The target is a lipocalin family protein from Bacteroidota.

Target sequence: MMKNYIKTILLIALGSLVLTACKDAQPLKTVGTLDIEKYTGKWYEIARFPNRFEKGLKCVTATYTLKENGKIEVLNQGVKIDNPSKIEQSKGSAWIPDATYPGQLKVSFFWPFAGDYYVIELGDTYQYSLVGSPDRDYLWILSRTPSLPENTIQQLKQIAEDNGFDPSQLELIEQNCQ

Starting binder sequence: QDYDSMSASELLRILLPKLRAKGASPKLISRVEIALKAAENGFEYNDSYLEKLARYVEDLDYGDDDDDFDDYFFIFFF

This is the structural model for those sequences.
Amino acid sequence: MMKNYIKTILLIALGSLVLTACKDAQPLKTVGTLDIEKYTGKWYEIARFPNRFEKGLKCVTATYTLKENGKIEVLNQGVKIDNPSKIEQSKGSAWIPDATYPGQLKVSFFWPFAGDYYVIELGDTYQYSLVGSPDRDYLWILSRTPSLPENTIQQLKQIAEDNGFDPSQLELIEQNCQ
Amino acid sequence: QDYDSMSASELLRILLPKLRAKGASPKLISRVEIALKAAENGFEYNDSYLEKLARYVEDLDYGDDDDDFDDYFFIFFF
Repeated sequence: MMKNYIKTILLIALGSLVLTACKDAQPLKTVGTLDIEKYTGKWYEIARFPNRFEKGLKCVTATYTLKENGKIEVLNQGVKIDNPSKIEQSKGSAWIPDATYPGQLKVSFFWPFAGDYYVIELGDTYQYSLVGSPDRDYLWILSRTPSLPENTIQQLKQIAEDNGFDPSQLELIEQNCQ
Repeated sequence: QDYDSMSASELLRILLPKLRAKGASPKLISRVEIALKAAENGFEYNDSYLEKLARYVEDLDYGDDDDDFDDYFFIFFF
């Protein structure tokens, strides 16, 4: 009887491990509505997961412009921490491939390569946006203003954790650049 | 190799066999094949992004999971 119970526990544990190891991350929930016209304009990067492409940058902003073809022009800008007179810029394009999921965008800086831009949480007045990748490897807190209240940041960290991100990886980004 | 003096099509023609030799995914190979065809037809690529692609290819180890390659061209931040 105890041997059968131990065998059952081991099979359940192995089954759980196999399912976890073979299973993609839970589908990342995104906002059910997103008005592109309201989402356009300048966004300040308040926080990010560390990544090799933004390493050494501060005062990072993204500016979105809606084009007549329905695509969004993306202009990313930042400055080098060790040389703030050196401005870094990149231009790209964003779009919503499936209108039934308006919070799930594609972004491309080098066609035909594109990545996933998933809007997880969006302030009622579009004052902040929590953006991540569906594999949970990337996360950003964006804001219309160069800073957010601490309690707002903590609420967004909690939402990120509830959606399978590790919010302890978020680094606050300096936005005081002239 | 001197990637700075190469055209986009010349560089992409060098990178494809390297990707195949490294066992790159069909998705990544297809992306580079599409880019090569576009460059052969006169599509102009930004040289700094071509250099980033070349670095990604050189840094790829045999059998690496390359599902993140689109991230290199999505993540100049938002």

All structures here are computer models, and every effect on binding is predicted from those models rather than measured.

What does F78L do at the very end of the binder? It leaves predicted binding essentially unchanged. The phenylalanine only grazes target V60 and N76, and the leucine only grazes target F53, so there seems little to lose or gain in this pose. The starting design remains the current lead.

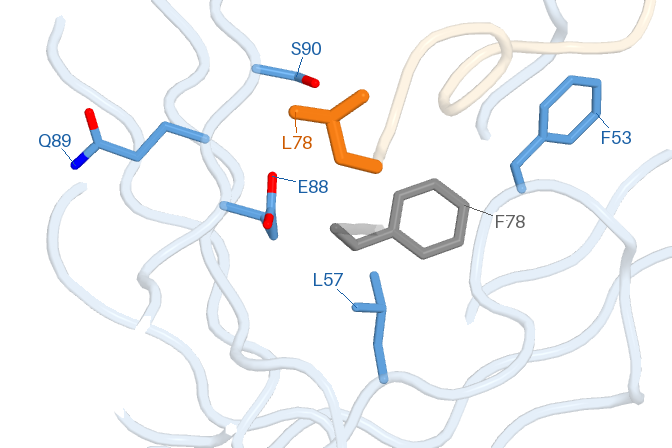
F78L near target F53, L57 and E88, with the old binder laid onto the new pose (old side chain gray, new one orange, target residues blue). These views use one predicted model apiece and draw its polar contacts as dashes; a bond that most other predictions lack is treated as absent in the text.

How does the binder fare with R31V, A35G and F77L together? This variant is predicted to destabilize the complex. In the current lead, R31 on helix 2 packs against target P112 and F113 and hydrogen-bonds to the P112 backbone, while binder A35 brushes that same proline. F77, in the binder's tail loop, rests on target E54, V60 and N76. The variant cannot be placed reliably, so its contacts are unknown and no single mutation can be blamed. All three are dropped.

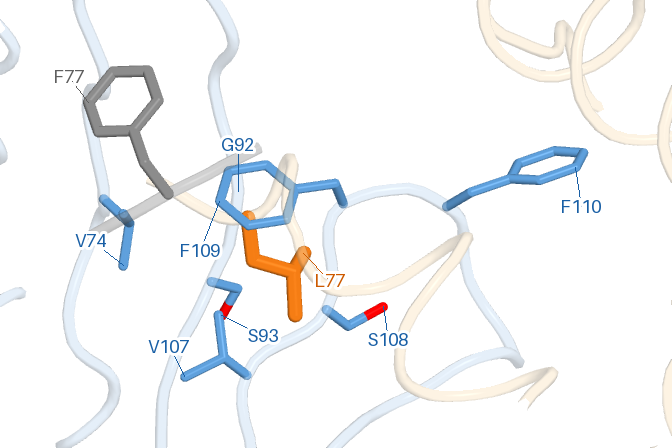
F77L near target V107, F109 and F110, with the variant laid onto the earlier design's pose.

What about S30K in helix 2, paired with D67G in the loop before helix 4? The result is a predicted gain, and the variant becomes the current lead. Neither position touches the target consistently, before or after, so direct contacts don't explain it. Elsewhere, binder V32 and Y56 pick up target F113 and R52, respectively, while binder F69 and D70 let go of target F113 and A114. A flexible glycine may let helix 4 settle differently, though its effect can't be separated from the lysine's.

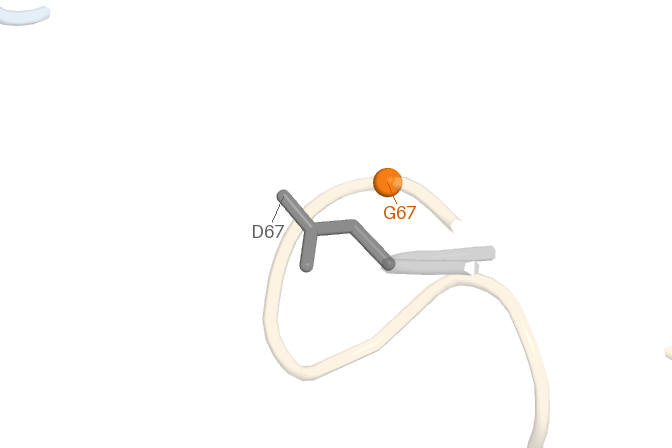
D67G, with the old binder laid onto the new pose and no target residue close enough to draw.

Does I75L, at the start of the tail, make a difference? Predicted binding holds steady, and I75 stays. Leucine sits more fully against target F53 than isoleucine does, but binder F74 loses its own contact with that ring, so the two changes may simply cancel.

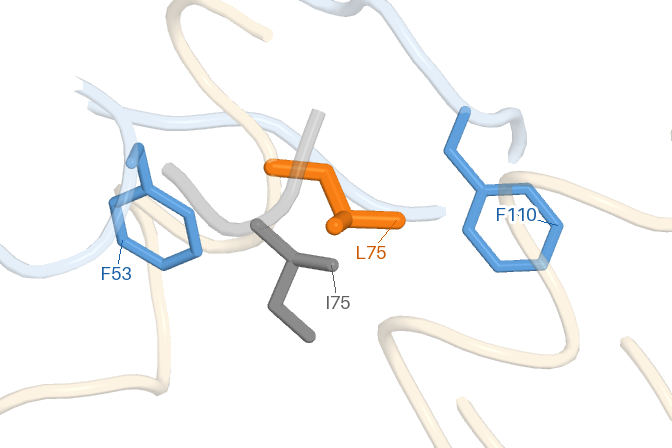
I75L beside target F53 and F110.

What happens when Y45F, F73M and I75W are combined? They bring a large predicted loss and are discarded. In the current lead, loop residue Y45 lies against target F110 and W111 and hydrogen-bonds to the W111 backbone. Binder F73, on helix 4, covers target V107, A114 and G115, and binder I75 skims target F53. The variant has no dependable pose to compare. Losing the tyrosine hydroxyl, giving up a ring at 73 or adding bulk at 75 could each contribute.

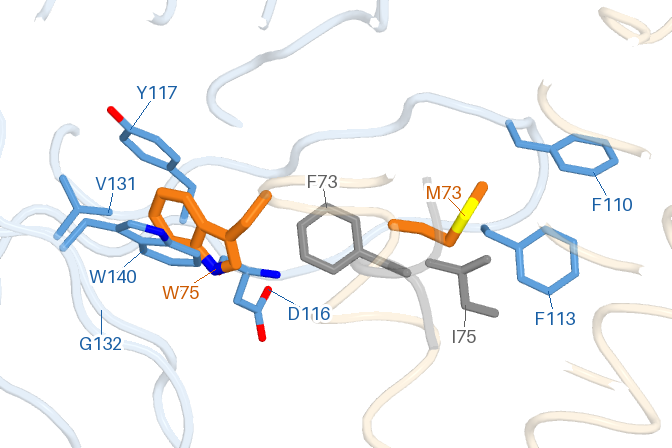
I75W and F73M near target F110, F113 and W140, with the variant laid onto the earlier design's pose.

And L12F, over in helix 1? This mutation is predicted to boost binding, and it joins the current lead. Leucine has no lasting contact with the target, whereas phenylalanine just reaches target F110. Binder A35 also settles onto target P112, and binder Y49 trades a hydrogen bond with target S90 for one with the F109 backbone. Since the ring's own contact is so light, the benefit may come partly from reseating the neighboring helices.

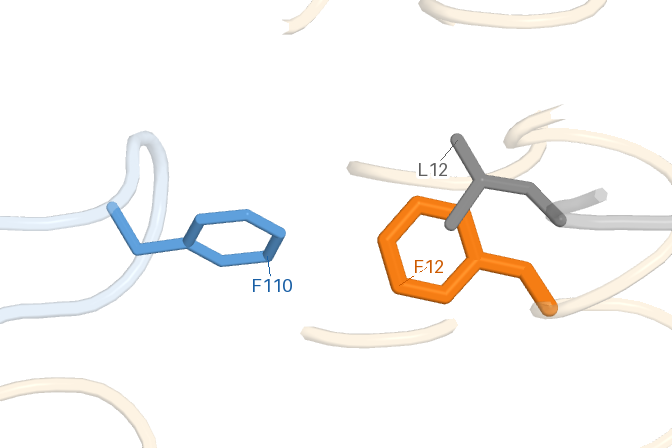
L12F beside target F110.

How does helix 3 respond to Y49K? The lysine is predicted to stabilize the complex and is carried forward. The contacts don't account for this. Tyrosine hydrogen-bonds to the backbones of target K91 and F109 and leans on target F109 and F110, while lysine keeps only the F110 contact. Binder Y45 also stops packing against target W111.

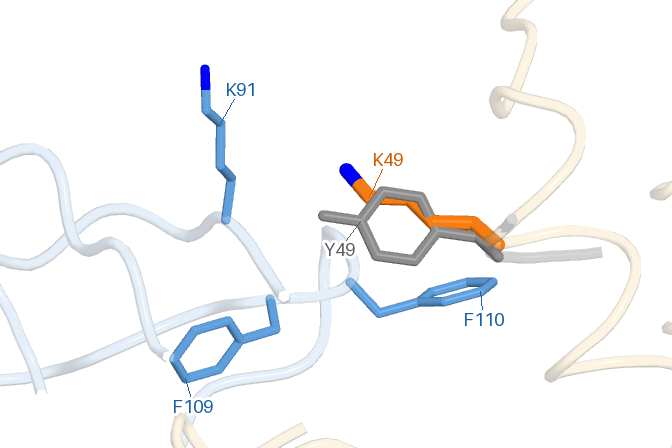
Y49K with target K91, F109 and F110.

What comes of Y72F, F74Y and F77P, spanning helix 4 and the tail? Together they give a predicted gain and become part of the current lead. Binder position 72 goes from grazing target A114 and G115 to resting on target F113. Where binder F74 only brushes target F53 and F109, Y74 nestles among target F53, V107, G115, D116 and Y138 and hydrogen-bonds to the D116 backbone. Binder P77 exchanges the old ring's packing on target E54, N76 and W140 for F53 and F109, and its backbone hydrogen-bonds to N76.

Binder K49 also gains hydrogen bonds to target S90 and the K91 and F109 backbones. Tyrosine plausibly suits a site that mixes greasy side chains with exposed backbone, and proline may steady the tail, but the credit belongs to the set.

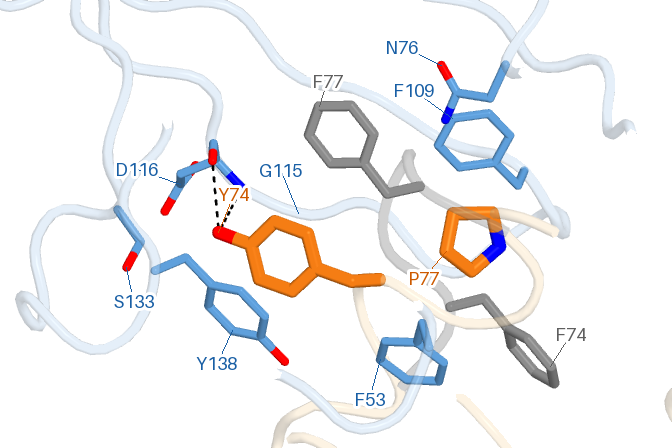
F74Y and F77P among target F53, N76, F109, D116 and Y138.

What if the loop between helices 2 and 3 takes F43I and Y45H? The pair is predicted to diminish binding and is not kept. Binder F43 lies against target W111, a contact isoleucine fails to maintain. Histidine at 45 still meets target F110 but lacks tyrosine's hydrogen bond to the W111 backbone. The shorter side chains may lack the reach to hold this aromatic target loop.

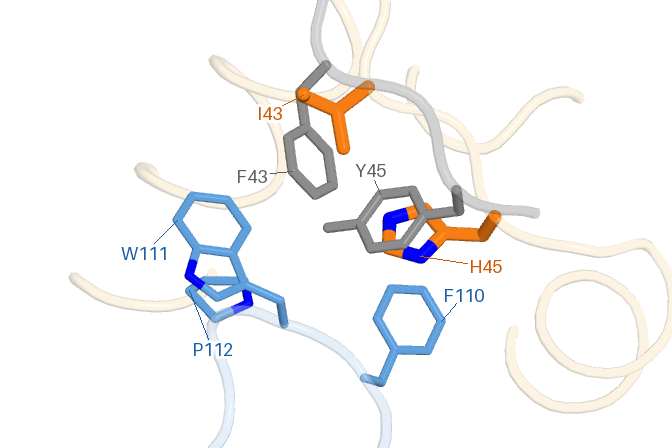
Y45H and F43I beside target F110, W111 and P112.

Where do F43Y and K49F take the design? To a predicted loss, so the current lead stands. Binder Y43 preserves the contact with target W111. Binder F49 still touches target F110, but its ring cannot donate lysine's hydrogen bonds to target S90, K91 and F109. Binder F12 and Y45 also come away from target F110. The lost hydrogen bonds are a reasonable suspect, although K49F is not tested alone.

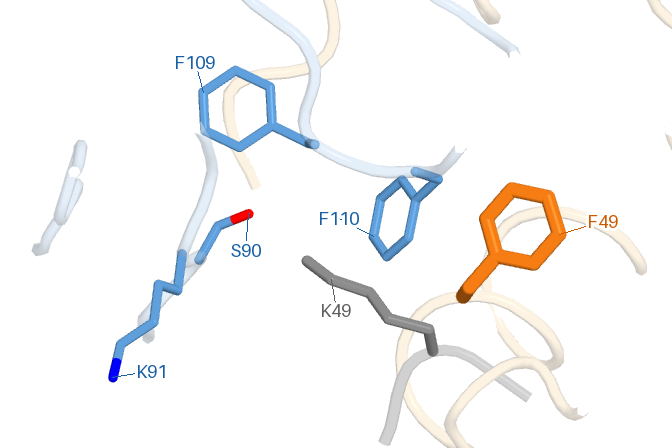
K49F with target S90, K91, F109 and F110.

What is the effect of I75Y on its own? It is predicted to destabilize the complex, so isoleucine is retained. I75 now sits on target F53 and F110. Tyrosine instead reaches target D116, S133 and Y138 and hydrogen-bonds to the D116 backbone. Meanwhile binder Y74 loses its bond to that backbone, and binder F73 loses its backbone pairing with target G115. The new tyrosine appears to compete with its neighbor, a reminder that a fresh contact can come at the expense of existing ones.

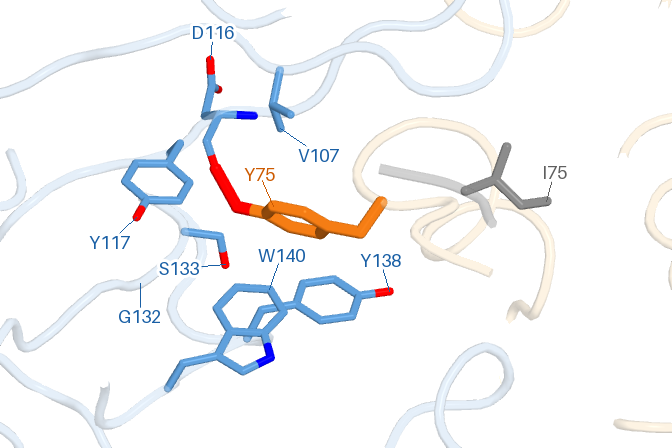
I75Y near target D116, S133 and Y138, with the old binder laid onto the new pose.

How does R31T play out in helix 2? Threonine is predicted to boost binding and enters the current lead. By this stage the arginine touches only target F113, whereas threonine fits against both P112 and F113. A compact side chain probably suits this nonpolar patch better than a long, charged one. The similarly sized valine appeared in an earlier losing variant, but alongside two other mutations.

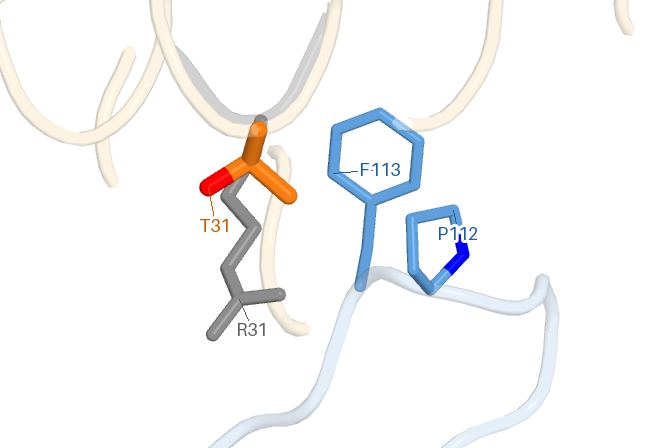
R31T against target P112 and F113.

Do P26E and P77L change the picture? They are predicted to be roughly neutral, and neither is adopted. Position 26, on binder helix 2, makes no regular target contact either way. Binder L77 keeps proline's contacts with target F53 and F109, adding packing on E54 and a backbone hydrogen bond to N76. Those additions may be offset as binder K49 loses its bonds to target S90 and K91, and binder F73 its backbone bond to target A114.

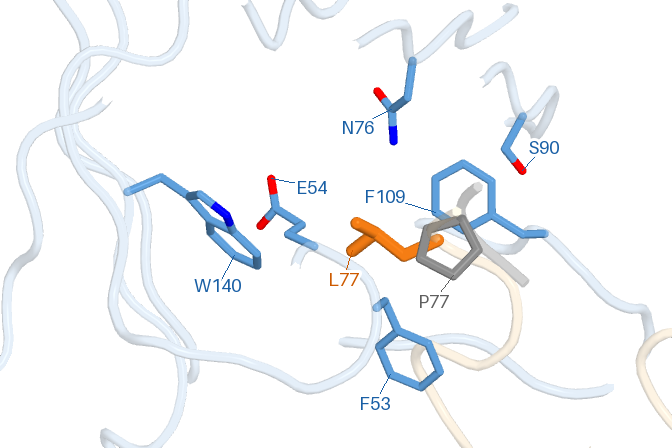
P77L among target F53, E54, N76 and F109.

What does K49F do in company with Y74F? The variant is predicted to diminish binding and is set aside. Binder F49 touches target F110 and F113 but forfeits lysine's hydrogen bonds. Binder F74 holds on to target G115 and Y138 while losing F53, V107 and D116, hydrogen bond included, and the whole pose shifts. Both mutations remove polar groups, which suggests that such groups help keep the greasy surfaces in register.

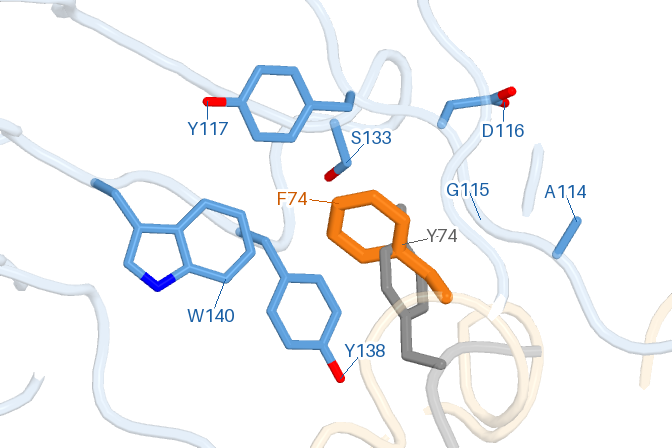
Y74F near target G115, D116 and Y138.

What follows from D71G and F78Y? A large predicted loss, which leaves the current lead in place. D71, on binder helix 4, forms a salt bridge with target R52 and packs against target F53, while glycine merely grazes target F53 and Y138. Binder F78 now lies across target E54, L57, V60, N76, Q77 and E88, and tyrosine retains only E54, L57 and N76. The missing charge pair, a helix loosened by glycine and a poorer fit at the tip of the tail are all possible causes.

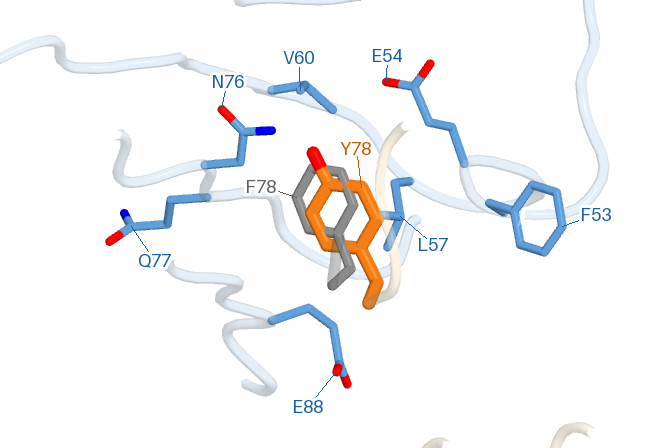
F78Y among target E54, L57, V60, N76, Q77 and E88.

The best design overall carries L12F, S30K, R31T, Y49K, D67G, Y72F, F74Y and F77P. It shows a large predicted gain over the start, and its interface is modelled with confidence.

Final binder sequence: QDYDSMSASELFRILLPKLRAKGASPKLIKTVEIALKAAENGFEYNDSKLEKLARYVEDLDYGDDDGDFDDFFYIFPF

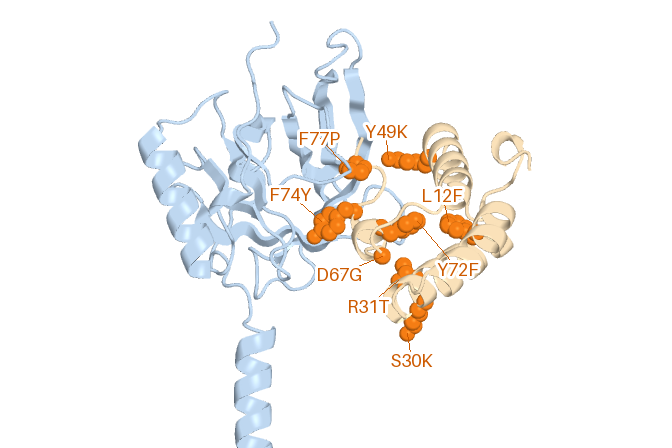
The whole final complex, with the target pale blue, the binder pale orange and side chains that differ from the start as orange spheres.

So what does this target want from a binder? The predictions favor a largely hydrophobic cradle around its loop from F109 to F113. Binder F12, Y45, L53 and F76 meet target F110, and binder A38 and F43 meet target W111. Binder L28, T31, V32, A35, F72 and F73 gather around target F113, with compact threonine preferred over arginine at 31.

They also favor well-placed polar anchors: tyrosine at binder position 45 for the target W111 backbone, lysine at 49 for target S90 and nearby backbone, aspartate at 71 for target R52, and tyrosine at 74 for the target D116 backbone, next to the backbone pairing of binder F73 with target A114 and G115. In the binder's tail, the models support isoleucine or leucine at 75, proline or leucine at 77, and phenylalanine at 78 in the final pose.

The clearest thing to avoid is tyrosine at 75, which seems to disturb the neighboring anchor. With less certainty, because these mutations came in groups, the predictions also argue against shrinking the rings at 43 and 45, placing phenylalanine at 45, 49 or 74, combining methionine at 73 with tryptophan at 75, and pairing glycine at 71 with tyrosine at 78.